The target was a HEPN domain-containing protein from Clostridia, or possibly a single domain of it. Its binding site was a long, mostly helical surface where hydrophobic side chains lay among serines, asparagines and charged residues.

Target sequence: MDNLEVFKYRKDALFELIKEAFIEATKAHELLFKEPNGKQNEIIAALYLNKAISLMSAARSLYLSNYEILMRQEIENIFHTFNVFESEFLSNISTGHSHQWTDLEFLKFKESVETFIV

The starting design was a 73-residue minibinder that laid two helices along this surface.

Starting sequence: DERLEKVKAELKHAKAQLKVLGRQAENFQKEASLSPELKELFKEFYKDYRANKNVIEEQIRELEEQEKRLEEQ

Structure prediction before any mutation:
């Protein structure tokens, strides 16, 4: 496998992990704001968020292991916006604060993924 | 190219994530004791939580290995 094929294979693996995390994060976000809201929805939403967290952890590990060939500011931005969204989501369900901050940070994460990956 | 600093930052983040997820699981366990429906849902959550915890712990070990190798350069 030549260097271009190795790069493409590793880039595709990274993007698939981020896309899967985005799908799970979207499910978590949609369920958190779904009416009627309640503790059952919060627990199910946390299931989706935790899956997104695991996928993003794998993505970060793959990215750092291949930093010389995969490094891009757009990928750094995806990781940053996800970290902020994750923090707001977890704060929301633990303290019962307004959903507005969680919604704002999800939109930033969504934009970072869709602008660069889809 | 501050690869070591990024590895250290991700390691700190992963460890903080693990603590927050543990507190979330403890909180949901308390809530589940109040209702049979939540109790069944919490069983599913806890199985998933344990699997995710193991994945994050493995990622922490891999990051610690990367940190050690980069510091030895």

Every structure and binding effect described here was computed, and none was measured.

At one end of the interface, binder Phe28, Leu38, Leu41 and Phe45 gathered around target Ile43. At the other, binder Lys6 and Glu10 formed salt bridges with target Glu76 and Arg60. Each round made one or more swaps in the running best, the top binder up to that point, and was judged against it.

Round 1 changed leucine 21 to glycine, leucine 38 to phenylalanine and leucine 41 to methionine, and scored below the start. Binder Leu38 and Leu41 had both rested against target Gln40 and Ile43, while Leu21 only grazed the site. The variant could not be placed reliably on the target. Crowding or glycine's tendency to loosen helices might have been responsible.

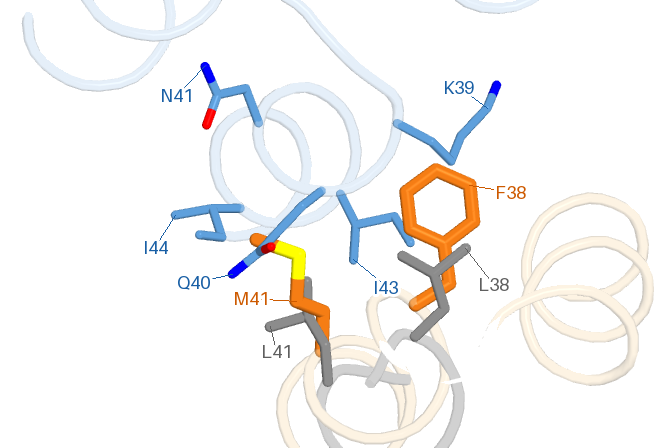
Leucine 38 to phenylalanine and leucine 41 to methionine are overlaid on the earlier pose, with old side chains gray, new ones orange, and target residues, including Lys39, Gln40 and Ile43, blue. Only one of the repeated predictions is pictured each time, with dashes for its possible hydrogen bonds; the text counts only contacts that most of the models share.

In round 2, asparagine 27 to methionine was computed to be unfavorable. Binder Asn27, on the first helix, had no lasting contact with the target, and the variant's position was uncertain, so the contacts offered no explanation.

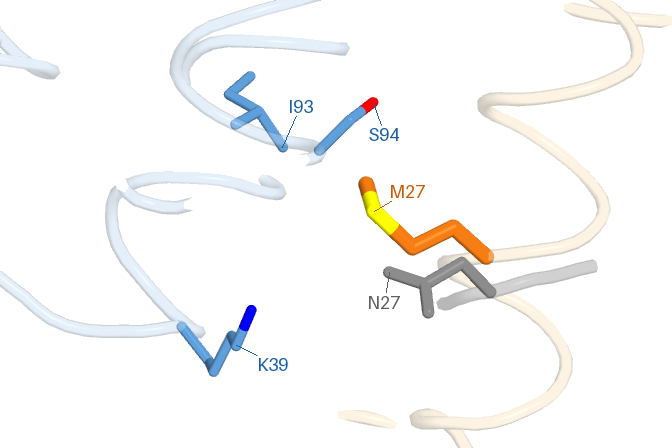
Asparagine 27 to methionine is shown with target Lys39, Ile93 and Ser94.

Round 3 combined histidine 13 to phenylalanine, glutamine 17 to alanine and leucine 41 to phenylalanine. Predicted affinity fell. Binder His13 and Gln17 had hydrogen-bonded to target Asn83 and Glu86, which neither replacement side chain could do. That was a plausible cost, though no dependable model of the complex emerged to check it.

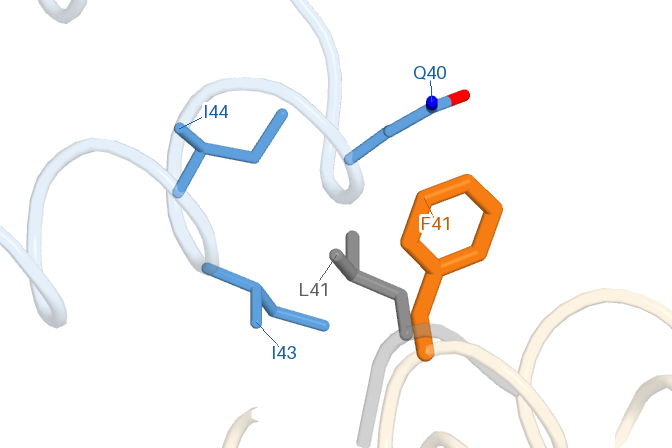
Leucine 41 to phenylalanine is overlaid on the earlier pose beside target Gln40, Ile43 and Ile44.

With glutamate 10 to leucine, leucine 21 to glutamate and phenylalanine 28 to tyrosine in round 4, the modelled interaction got weaker. Leucine could not preserve the salt bridge from binder Glu10 to target Arg60, and tyrosine added a hydroxyl to a ring that had sat against the hydrophobic target residues Ile43, Ala46 and Ile93. Either might have hurt, but the new arrangement was unresolved.

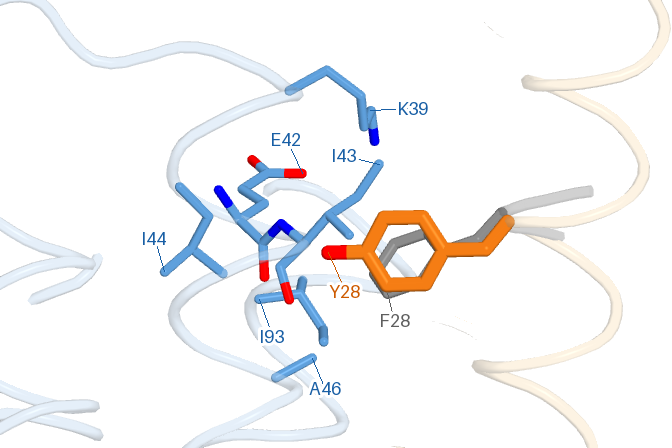
Phenylalanine 28 to tyrosine is overlaid on the earlier pose near target Ile43, Ala46 and Ile93.

Round 5 tried arginine 3 to methionine, leucine 41 to arginine and leucine 63 to valine, a set predicted to diminish binding. It removed the binder side chain that had hydrogen-bonded to the backbone of target Leu64, and put a charge where binder Leu41 had met target Ile43 and Ile44. Binder Leu63 had been marginal to the interface. With no trustworthy placement, the cause stayed open.

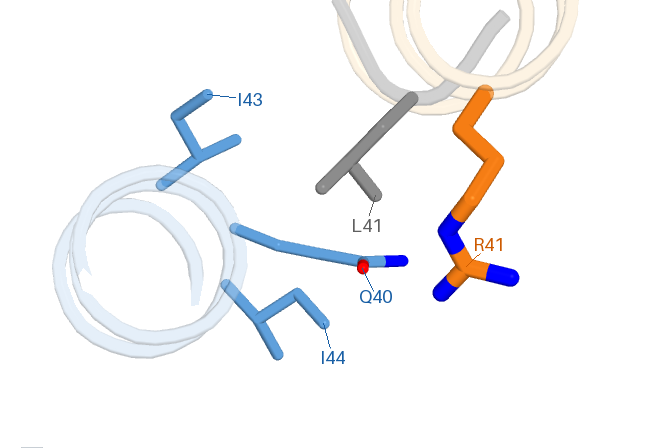
Leucine 41 to arginine appears with target Gln40, Ile43 and Ile44.

Glutamine 66 to glutamate, in round 6, scored below the starting design, which remained the running best. Binder Gln66 had hydrogen-bonded to target Ser65. Glutamate has a similar shape, so its negative charge may have been unwelcome, although the variant's contacts could not be established.

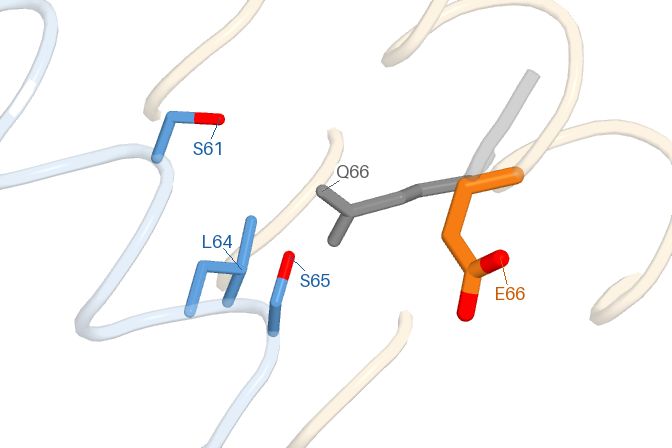
Glutamine 66 to glutamate is drawn beside target Ser61, Leu64 and Ser65.

Round 7 swapped asparagine 52 to threonine, and predicted affinity rose sharply. Midway along the second helix, binder Asn52 had leaned on target Asn50 and hydrogen-bonded to Ser54. Thr52 bonded instead to the backbone of target Asn50 and nestled against both Asn50 and Ile53. Binder Leu21 also settled onto target Ile53 and Leu90, though hydrogen bonds from binder Gln24 to target Asn50 and from binder Gln59 to target Ser61 disappeared. Threonine's compact pairing of hydroxyl and methyl probably suited this partly polar, partly hydrophobic spot. The variant became the running best.

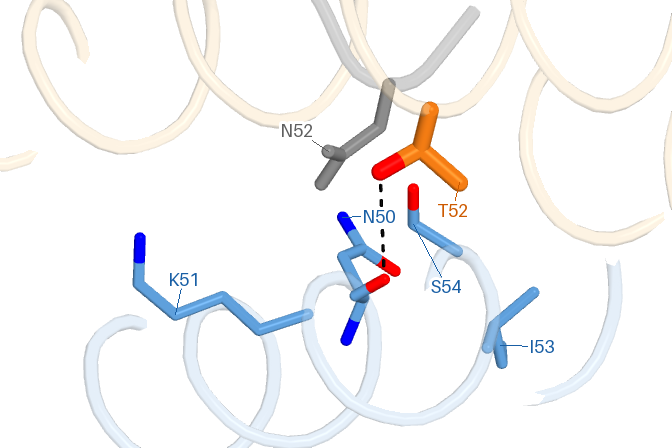
Asparagine 52 to threonine is shown among target Asn50, Lys51, Ile53 and Ser54.

In round 8, alanine 14 to lysine scored far below the running best. Binder Ala14 had no steady partner, whereas Lys14 hydrogen-bonded to target Ser57. However, binder Thr52 lost contact with target Ile53, binder Leu21 left target Leu90, and binder Glu31 came near the like charge of target Glu42. Those disturbances seemingly outweighed the new bond.

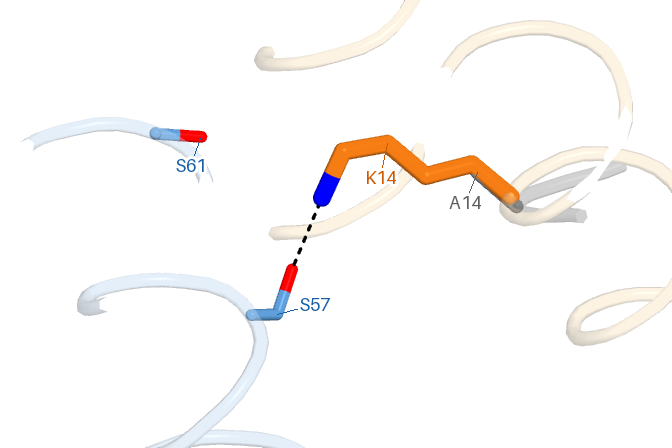
Alanine 14 to lysine appears with target Ser57 and Ser61.

Round 9 paired phenylalanine 45 to tyrosine with glutamine 59 to asparagine, and the modelled interaction got stronger. Binder Tyr45 kept the ring's contacts with target Ile43, Ala46 and Leu47. The shorter binder Asn59 still hydrogen-bonded to target Ser57, and traded packing there for a bond to its backbone. Binder Glu2, Glu10 and Gln66 gained contacts too. Both swaps were carried forward, their separate contributions unknown.

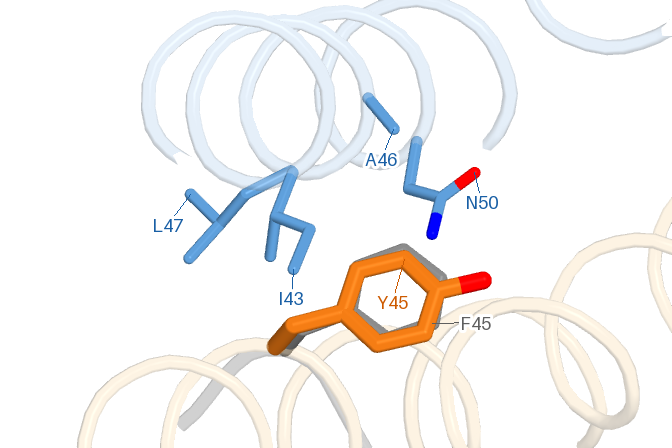
Phenylalanine 45 to tyrosine is drawn with target Ile43, Ala46, Leu47 and Asn50.

Leucine 38 to phenylalanine and tyrosine 49 to serine were together computed to be unfavorable in round 10. Binder Phe38 still met target Lys39 and Gln40 but lost leucine's contact with Ile43, suggesting that the ring fitted less well. Binder position 49 only brushed target Asn50 either way, while binder Leu21 came away from target Ile53 and Leu90. Neither swap was kept.

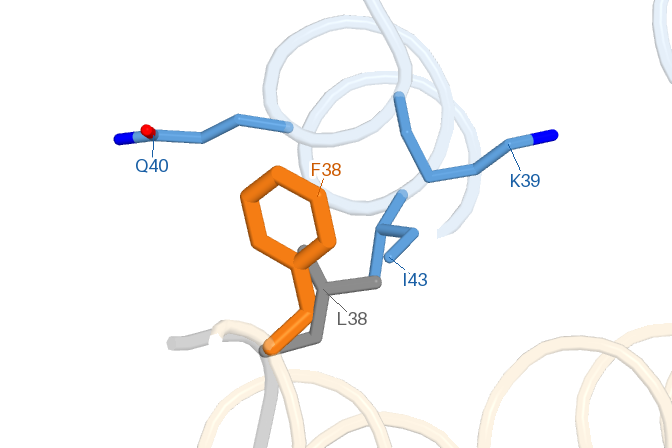
Leucine 38 to phenylalanine is shown beside target Lys39, Gln40 and Ile43.

Round 11 changed glutamine 24 to threonine and glutamine 66 to histidine, leaving predicted affinity about the same. Binder position 24 stayed at the fringe, and His66 gave up the hydrogen bond to target Ser65. A salt bridge formed between binder Arg3 and target Glu68 while the one between binder Glu31 and target Lys39 broke, so gains and losses may have cancelled. The running best stood.

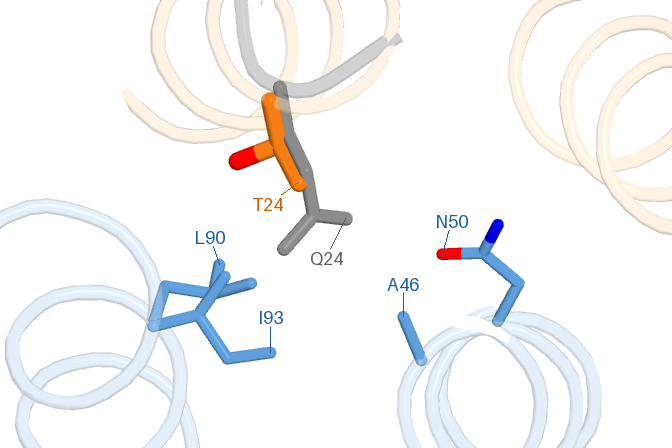
Glutamine 24 to threonine appears with target Ala46, Asn50, Leu90 and Ile93.

In round 12, glutamate 31 to leucine was predicted to diminish binding greatly and was discarded. Binder Leu31 still lay against target Lys39 but could not pair with its charge, and binder Glu2, Phe28 and Thr52 each lost some packing. The acid appeared valuable here, although the salt bridge alone might not explain the drop, since round 11 had lost it without a net cost.

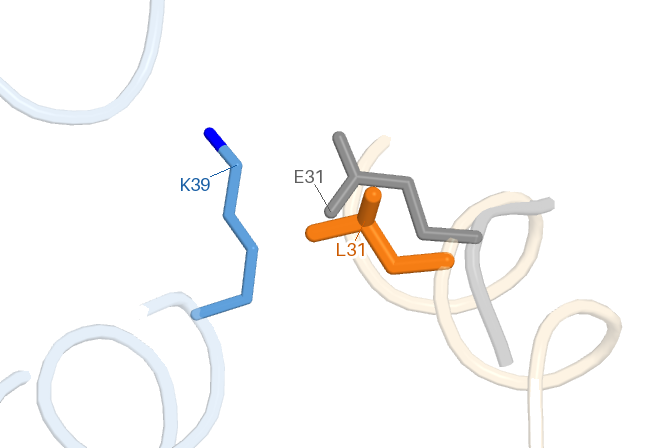
Glutamate 31 to leucine is drawn next to target Lys39.

Round 13 brought lysine 6 to asparagine, glutamate 10 to serine and tyrosine 49 to proline. The modelled interaction got much weaker. Hydrogen bonds from the shorter, neutral binder residues replaced the salt bridges to target Glu76 and Arg60, and the binder shifted on the site. Proline, which lacks the backbone NH that a helix relies on, may also have distorted the second helix. All three were dropped.

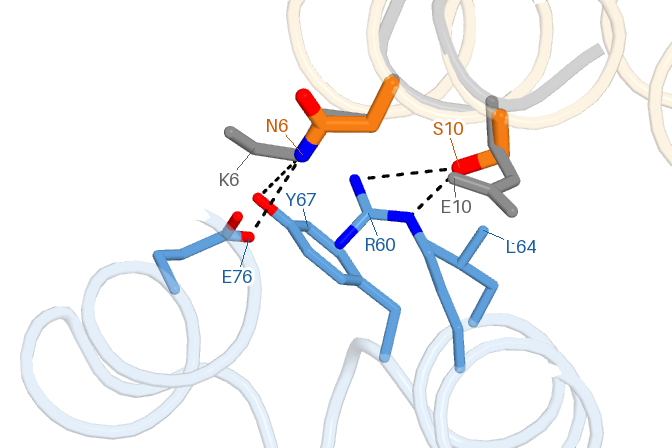
Lysine 6 to asparagine and glutamate 10 to serine are shown with target Arg60, Leu64, Tyr67 and Glu76.

After histidine 13 to glutamate and glutamine 66 to phenylalanine in round 14, predicted affinity fell. Binder Glu13 kept a hydrogen bond to target Asn83 but lacked histidine's packing, while binder Phe66 lay against target Ser65 instead of bonding to it. Either trade could have been costly, and the running best was unchanged.

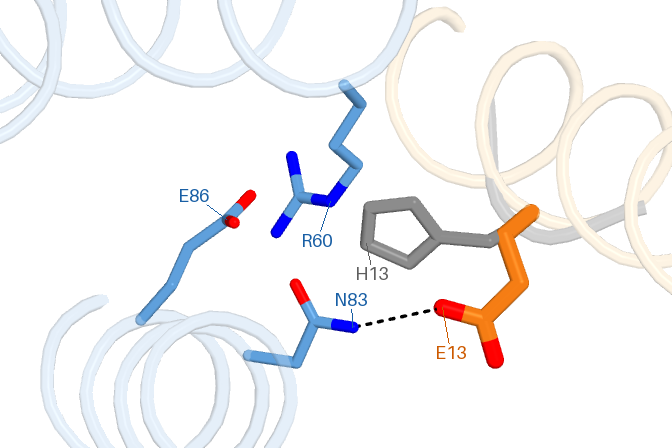
Histidine 13 to glutamate appears with target Arg60, Asn83 and Glu86.

Round 15 changed leucine 41 to alanine, glutamate 44 to leucine and aspartate 48 to glutamine, and scored above the running best. Binder Ala41 let go of target Gln40 but still reached Ile43 and Ile44. Binder Leu44 only skimmed target Ile44 and Leu47, whereas Glu44 had rested on the latter. Binder Gln48 gave up a salt bridge to target Lys51 and spread across Leu47, Asn50 and Lys51. Removing negative charges beside a hydrophobic patch may have helped, though no swap was tested alone. All three were carried forward.

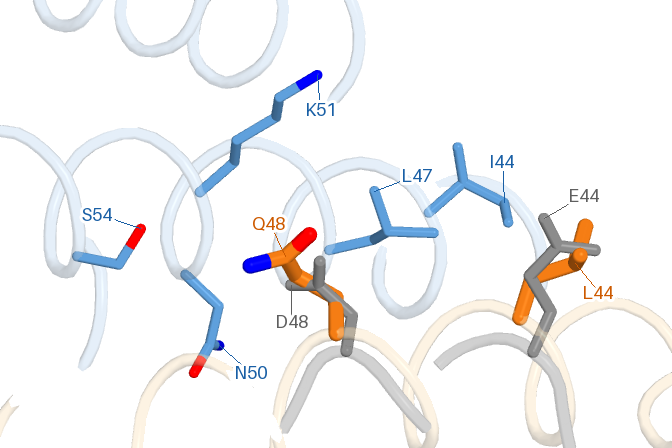
Aspartate 48 to glutamine and glutamate 44 to leucine are drawn with target Ile44, Leu47, Asn50 and Lys51.

Alanine 14 to lysine, isoleucine 56 to leucine and glutamate 62 to valine scored level with the running best in round 16 and were not adopted. Binder Lys14 bonded to and lay against target Ser57, binder Leu56 pressed onto target Ile53, and binder Val62 lost the hydrogen bond to target Ser61. The same lysine had been very costly in round 8, so its effect apparently depended on the surrounding sequence or was offset here.

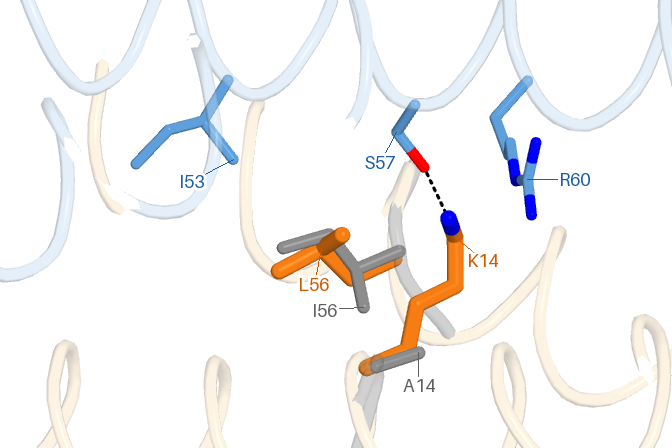
Isoleucine 56 to leucine and alanine 14 to lysine are shown near target Ile53, Ser57 and Arg60.

Round 17 tried alanine 41 to valine, phenylalanine 42 to leucine and glutamine 66 to methionine, and the modelled interaction held steady. Binder Val41 reached target Gln40, binder Leu42 closed onto target Ile43, and binder Met66 exchanged a hydrogen bond for packing against target Leu64 and Ser65. The extra contact brought no evident benefit, and the running best stayed.

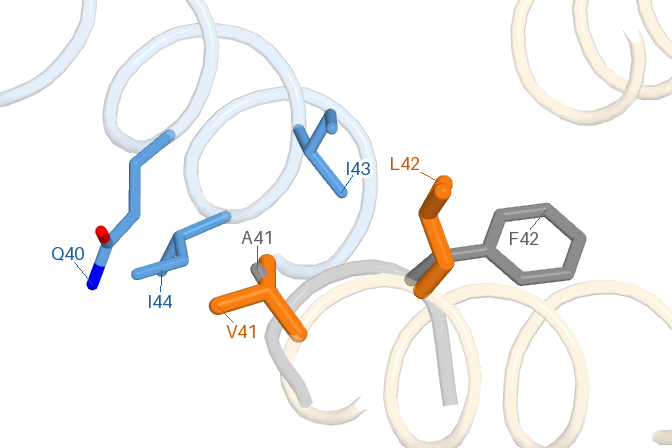
Alanine 41 to valine and phenylalanine 42 to leucine appear with target Gln40, Ile43 and Ile44.

In round 18, leucine 34 to glutamate was computed to be roughly neutral and was left out. Neither binder side chain made lasting contact with the target, which probably explained the indifference.

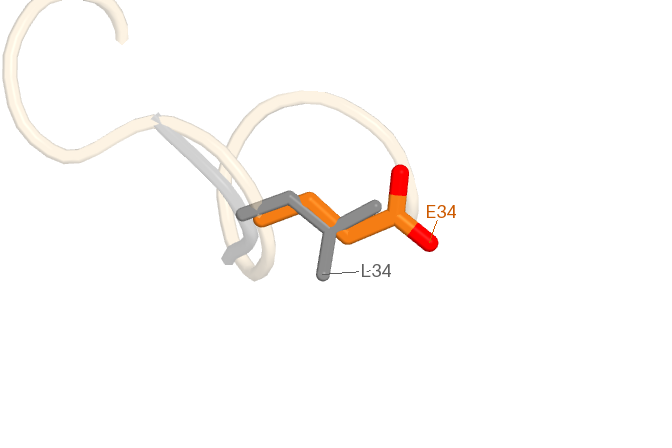
Leucine 34 to glutamate is shown with no target residue close enough to draw.

The best design overall came from round 15. It scored far above the start, had a confidently predicted interface, and carried six new residues, all on its second helix: Ala41, Leu44, Tyr45, Gln48, Thr52 and Asn59.

Final sequence: DERLEKVKAELKHAKAQLKVLGRQAENFQKEASLSPELKEAFKLYYKQYRATKNVIEENIRELEEQEKRLEEQ

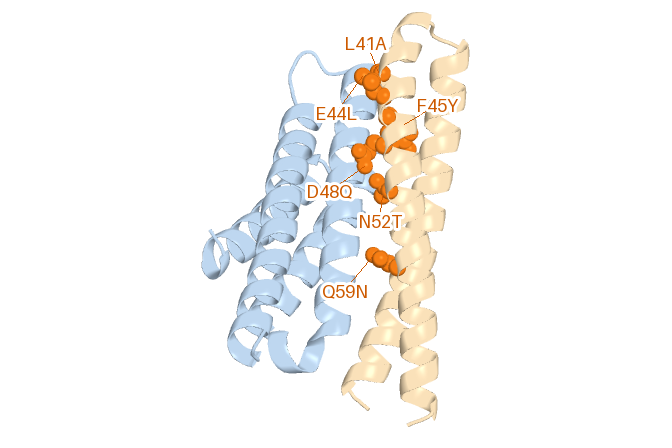
The whole final complex is shown with the target pale blue, the binder pale orange and the side chains that differ from the start as orange spheres.

The predictions favored compact hydrogen-bonding side chains at the center of the site. The clearest case was binder Thr52 against target Asn50 and Ile53, with Asn59 at target Ser57 supported only as part of a pair. Around target Ile43 and Leu47, they favored aromatic rings at binder positions 28 and 45, leucine at 38, a small hydrophobic residue at 41 and neutral residues at 44 and 48, all judged from combined swaps. Along the first helix, the preferred design kept Lys6, Glu10 and Glu31 opposite the complementary charges of target Glu76, Arg60 and Lys39. It also kept His13 and Gln17 bonded to target Asn83 and Glu86, and Leu21 against target Ile53 and Leu90.

Single swaps argued against leucine at binder position 31, methionine at 27, glutamate at 66 and, in one setting, lysine at 14. Less directly, the predictions discouraged phenylalanine at 38, large or charged replacements at 41, short neutral residues at 6 and 10, and glycine or proline within the helices. Added contacts alone did not reliably raise predicted affinity, so each was best weighed against what it disturbed elsewhere.